Shaping a minibinder for a lasso peptide B2 protein

An arginine, followed by a proline and a glycine, marks a loop between two strands of the lasso peptide biosynthesis B2 protein from Polyangium. That loop, the nearby strands and a few helical residues form the site for a 64-residue minibinder. Every structure and binding outcome here comes from computational prediction, not measurement.

Target sequence: MPAPLGKRLRLAASALALRLSLPARARRSSLPALLDALSRGTIEPAPLDVIDEALARADALTHHLPFVPDTCFYRSLARFSLLRRAGHAARFVMGLSRPGEIEGHAWVELDGAPYGEELDPDLVVTYAYPCTTPKEPTA

Starting binder: MDHPYLKKLYELLINAPDDITKEEFAKEMKKIAKEFGISDEEVYKNLDRVYELYKEIKELKKKQ

Each mutant is compared with the template, the best design so far, beginning with the starting binder.

1. The binder's His3, in its opening loop, rests against the target's Phe73. Tighter or looser binding after His3→Tyr? Result: Looser, as modelled. Tyrosine keeps that contact and adds target Leu31 and Met94, so the contacts alone do not explain the loss.

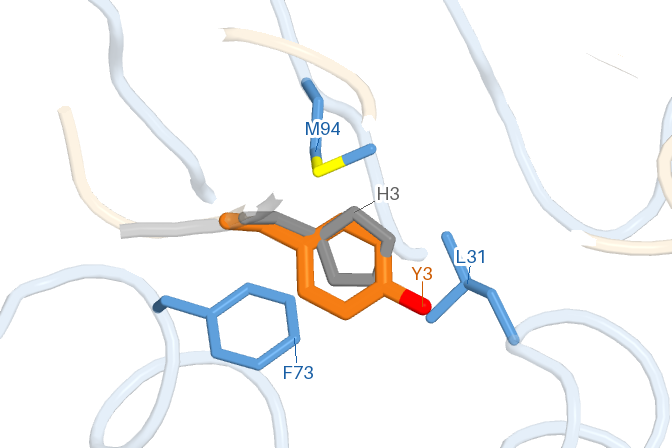
His3→Tyr beside target Leu31, Phe73 and Met94, with the old side chain gray, the new one orange and target residues blue. Dashes in these pictures mark polar contacts in a single prediction; the text counts only contacts that most of the models share.

2. Glu42, in the binder's third helix, touches target Cys131. Does the binder bind better with Glu42→Leu? Result: No, it is predicted to bind worse. Leucine adds target Tyr127, but binder Met1 loses target Leu96 and binder Val50 loses target Thr126. A purely hydrophobic side chain may be a poor match here.

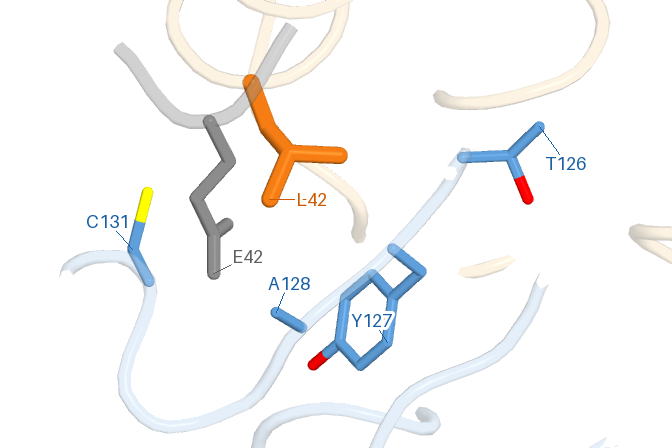
Glu42→Leu with target Tyr127, Ala128 and Cys131.

3. Val50, in the same helix, lies against target Thr126. Does Val50→Leu damage binding? Result: It doesn't; predicted binding is about the same, and the template stays. Leucine only grazes target Leu96, Val124 and Thr126, so the extra carbon seems to buy no closer fit.

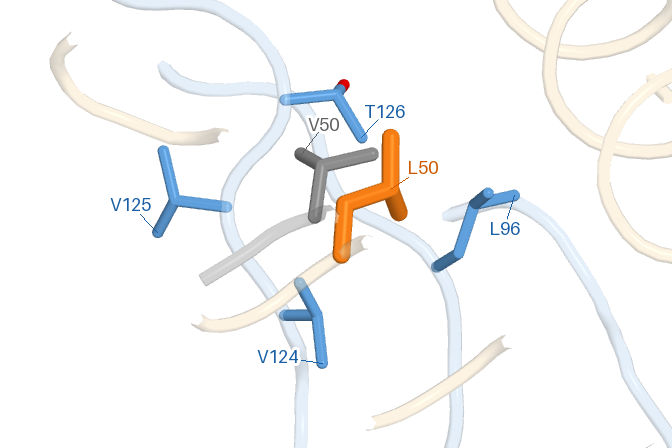
Val50→Leu among target Leu96, Val124 and Thr126.

4. Leu60, late in the binder's third helix, meets target Pro99. Is binding stronger or weaker with Leu60→Tyr? Result: Stronger in the prediction, and this mutant becomes the template. Tyrosine covers both Pro99 and Gly100 of the target. Its flat ring plausibly suits the proline ring and the exposed glycine backbone.

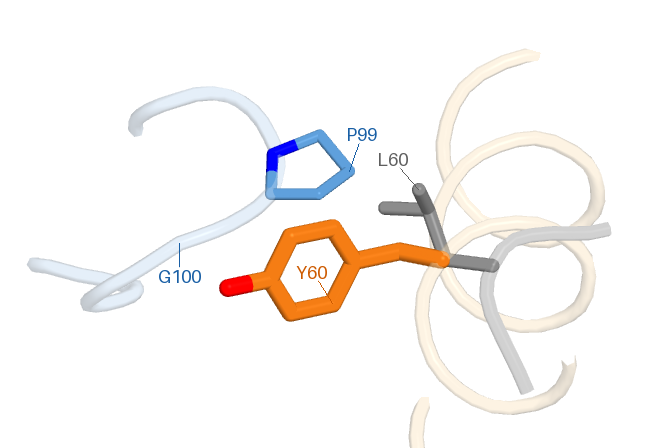
Leu60→Tyr beside target Pro99 and Gly100.

5. In this template, binder loop residue Asp2 touches target Phe73 and hydrogen-bonds to its backbone. Tighter or looser binding after Asp2→Glu? Result: Neither, really, in the model, so aspartate stays. Glutamate makes the same contacts, suggesting that the loop accommodates either length of acidic side chain.

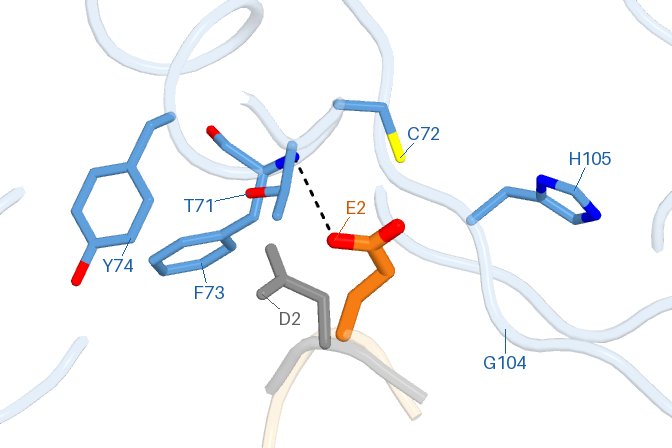
Asp2→Glu near target Thr71, Cys72 and Phe73.

6. Ile38, in the loop before the binder's third helix, sits against target Pro32 and Tyr127. Does the binder bind better with Ile38→Phe? Result: No, computed binding is worse. Phenylalanine keeps both partners and reaches target Leu31, but the backbone hydrogen bond between Leu31 and binder Phe36 disappears. The bulkier ring may shift the loop.

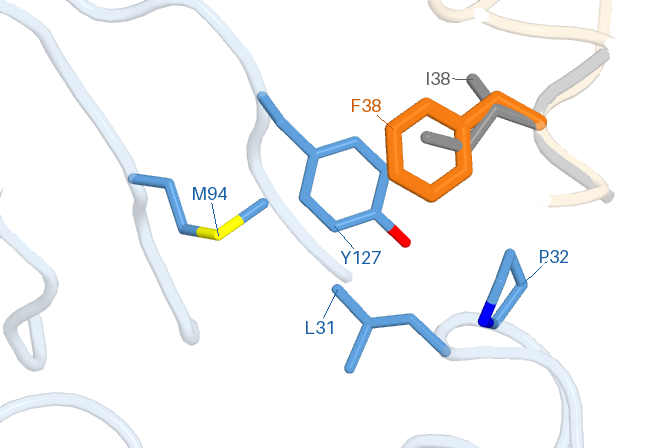
Ile38→Phe with target Leu31, Pro32 and Tyr127.

7. Leu53, in the binder's third helix, contacts target strand residues Leu96 and Val124. Does Leu53→Met damage binding? Result: It does; predicted binding suffers badly. Methionine keeps those contacts and extends to target Ser97, Arg98 and Ile102, while binder Arg49 loses a hydrogen bond to the target's Val125 backbone. Branched leucine probably fits this hydrophobic patch better than a longer, more flexible chain.

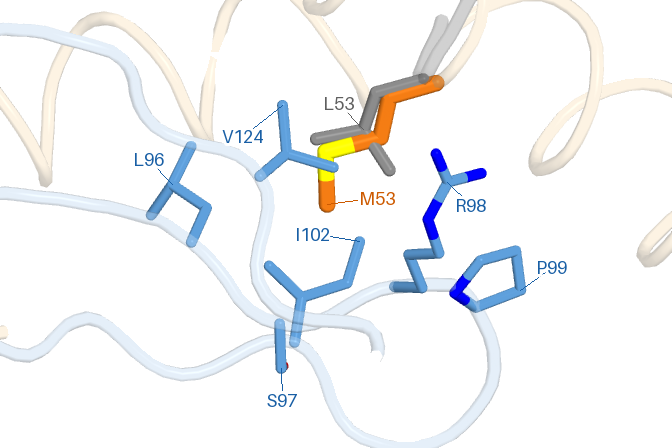
Leu53→Met among target Leu96, Arg98, Ile102 and Val124.

8. Leu6, in the binder's first helix, nestles against target Met94, Gly95, Leu96 and Gly104. Is binding stronger or weaker with Leu6→Tyr? Result: Far weaker, as predicted. The model cannot place this mutant reliably, so its contacts are unknown. A large ring with a polar tip may not fit so close to the target's strands.

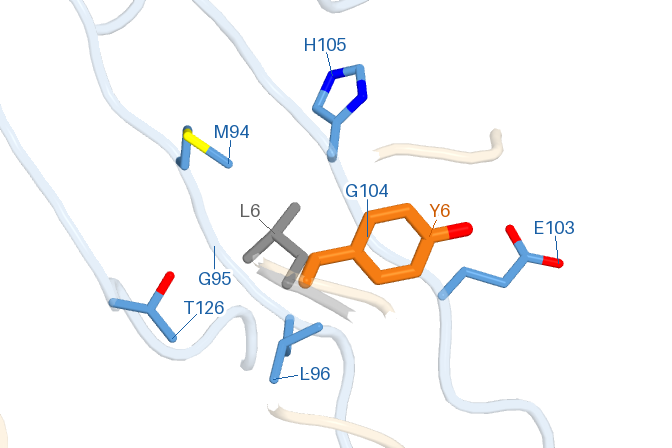
Leu6→Tyr with target Met94, Gly95, Leu96 and Gly104.

9. The binder's loop residue Gly37 only brushes target Ser30 and Pro32. Tighter or looser binding after Gly37→Asp? Result: Neither, by the prediction, and glycine stays. Aspartate hydrogen-bonds to Ser30, but binder Phe36 and Arg49 lose their hydrogen bonds to the target backbone. Gains and losses may cancel.

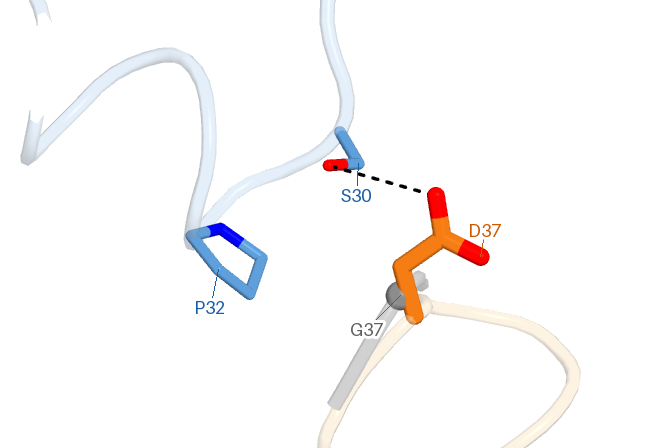
Gly37→Asp beside target Ser30 and Pro32.

10. Binder Glu42 still leans on target Cys131. Does the binder bind better with Glu42→Arg? Result: No, modelled binding is worse. Arginine keeps Cys131 and hydrogen-bonds to the target's Ala128 backbone, but binder His3, Arg49 and Val50 lose contacts. Making room for so long a side chain may unsettle the rest of the interface.

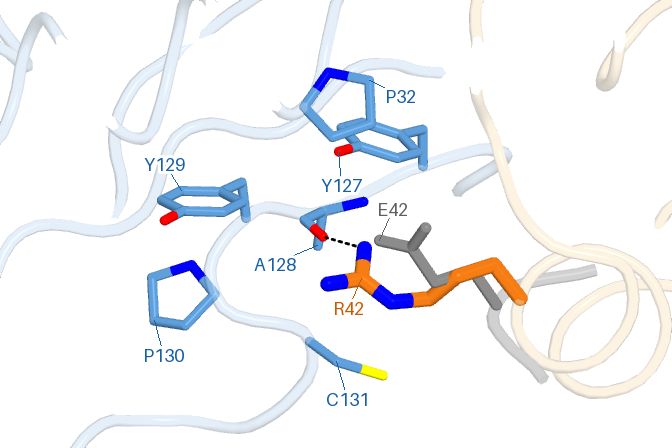
Glu42→Arg with target Tyr127, Ala128 and Cys131.

11. Binder Ile38 spans target Pro32 and Tyr127. Does Ile38→Leu damage binding? Result: It does; predicted binding falls sharply. Leucine touches the same residues, so the contacts offer little explanation. Since phenylalanine also fares worse, this spot may need the particular shape of isoleucine, which branches next to the backbone.

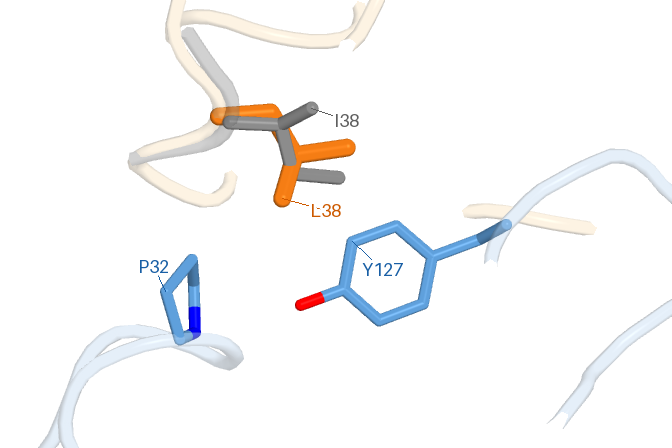
Ile38→Leu beside target Pro32 and Tyr127.

12. Glu56, in the binder's third helix, forms a salt bridge with target Arg98 and touches target Pro99. Is binding stronger or weaker with Glu56→Gly? Result: Much weaker in the model. The salt bridge is gone and only a faint contact with Pro99 remains. Losing the charge pair is a likely cause, and glycine may also destabilize the helix.

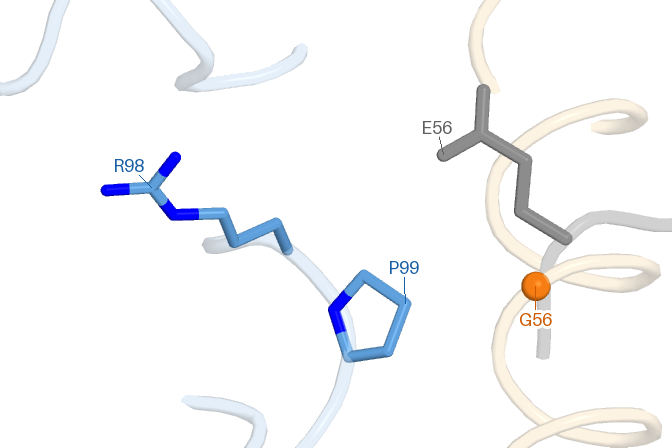
Glu56→Gly with target Arg98 and Pro99.

13. Tyr5, in the binder's first helix, lightly skims target Met94, Thr126 and Tyr127. Tighter or looser binding after Tyr5→Ser? Result: Far looser, as computed. Serine retains only a slight touch on Met94, and binder Glu42 loses target Cys131. Such light contacts hardly explain the drop; perhaps the ring also supports the binder's own fold.

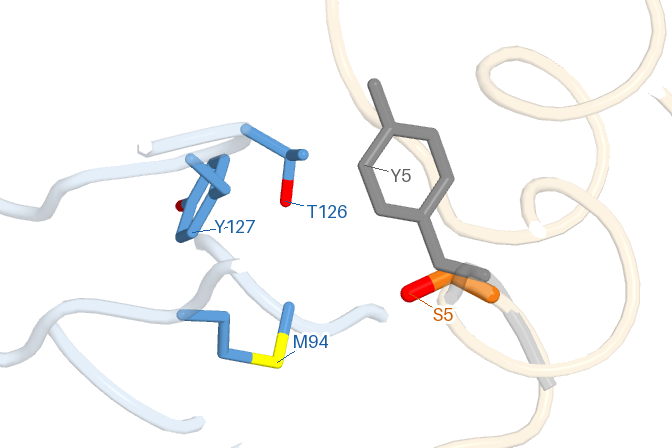
Tyr5→Ser near target Met94, Thr126 and Tyr127.

14. Binder Tyr60 lies over target Pro99 and Gly100. Does the binder bind better with Tyr60→Glu? Result: No, predicted binding is about the same, so tyrosine stays. Glutamate gives up those contacts for a salt bridge with target Arg98. This loop apparently accepts either an aromatic face or a complementary charge.

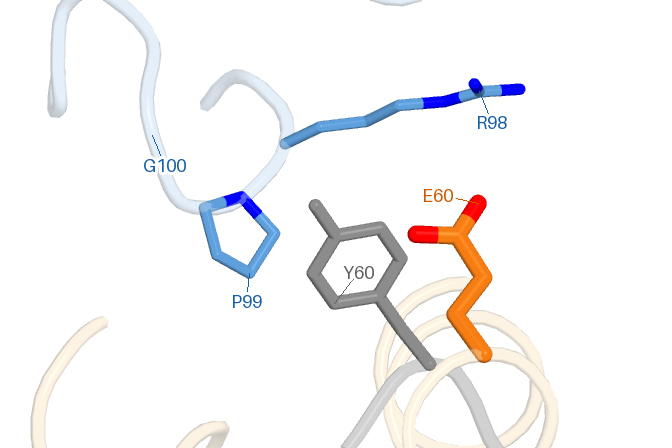
Tyr60→Glu beside target Arg98, Pro99 and Gly100.

15. The binder's Glu42 has target Cys131 as its partner. Does Glu42→Asn damage binding? Result: It doesn't; predicted binding improves greatly, and this mutant becomes the template. Asparagine touches target Tyr127 and Cys131 and hydrogen-bonds to the target's Ala128 backbone, while binder Tyr5 and Leu6 settle against target Thr126. Leucine reaches Tyr127 and arginine bonds to Ala128, yet both fare worse. The short, neutral amide may succeed by doing both in little space.

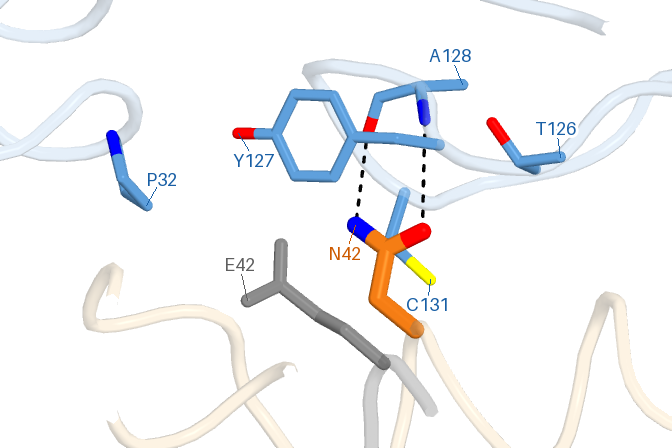
Glu42→Asn with target Thr126, Tyr127, Ala128 and Cys131.

16. Lys45, a turn further along the binder's third helix, also touches target Cys131. Is binding stronger or weaker with Lys45→Ala? Result: Neither; it is predicted to be about equal, and lysine stays. Alanine makes only glancing contact with target Cys131, Thr132 and Pro134, suggesting that the lysine contributes little.

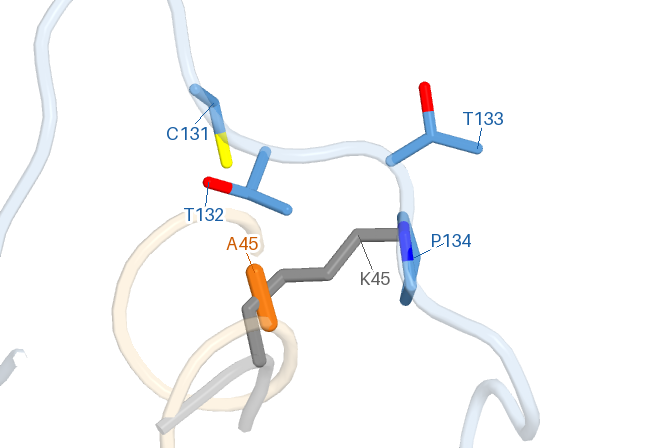
Lys45→Ala near target Cys131, Thr132 and Pro134.

The best design overall carries Glu42→Asn + Leu60→Tyr. It is predicted to bind far better than the starting binder, with a confidently modelled interface.

Final binder: MDHPYLKKLYELLINAPDDITKEEFAKEMKKIAKEFGISDENVYKNLDRVYELYKEIKEYKKKQ

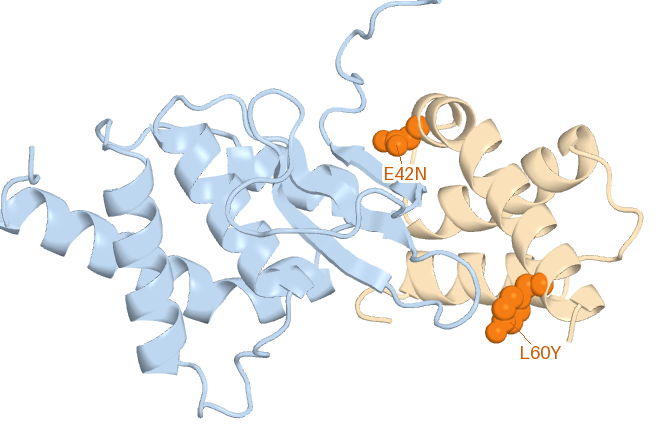
The final complex, with the target pale blue, the binder pale orange and the side chains from Glu42→Asn + Leu60→Tyr as orange spheres.

What does this target want from a binder? The predictions favor closely fitted hydrophobic side chains: binder Leu6 against target Met94, Leu96 and Gly104, binder Leu53 against target Leu96 and Val124, and binder Ile38 against target Pro32 and Tyr127. They also favor keeping the binder's Tyr5.

Along the target's backbone, they favor short amides. Binder Asn42 hydrogen-bonds to target Ala128, and binder Asn46, never varied here, does the same at target Thr126. At the target's Arg98 loop, they favor the salt bridge from binder Glu56, with tyrosine or glutamate at position 60. Binder positions 2, 37, 45 and 50 tolerate the substitutions tried.

The predictions argue against tyrosine at binder positions 3 and 6, reshaping Ile38 or Leu53, trimming Tyr5 or Glu56, and leucine or arginine at position 42. Several of those mutations touch more of the target and still fare worse, so fit appears to matter more than reach.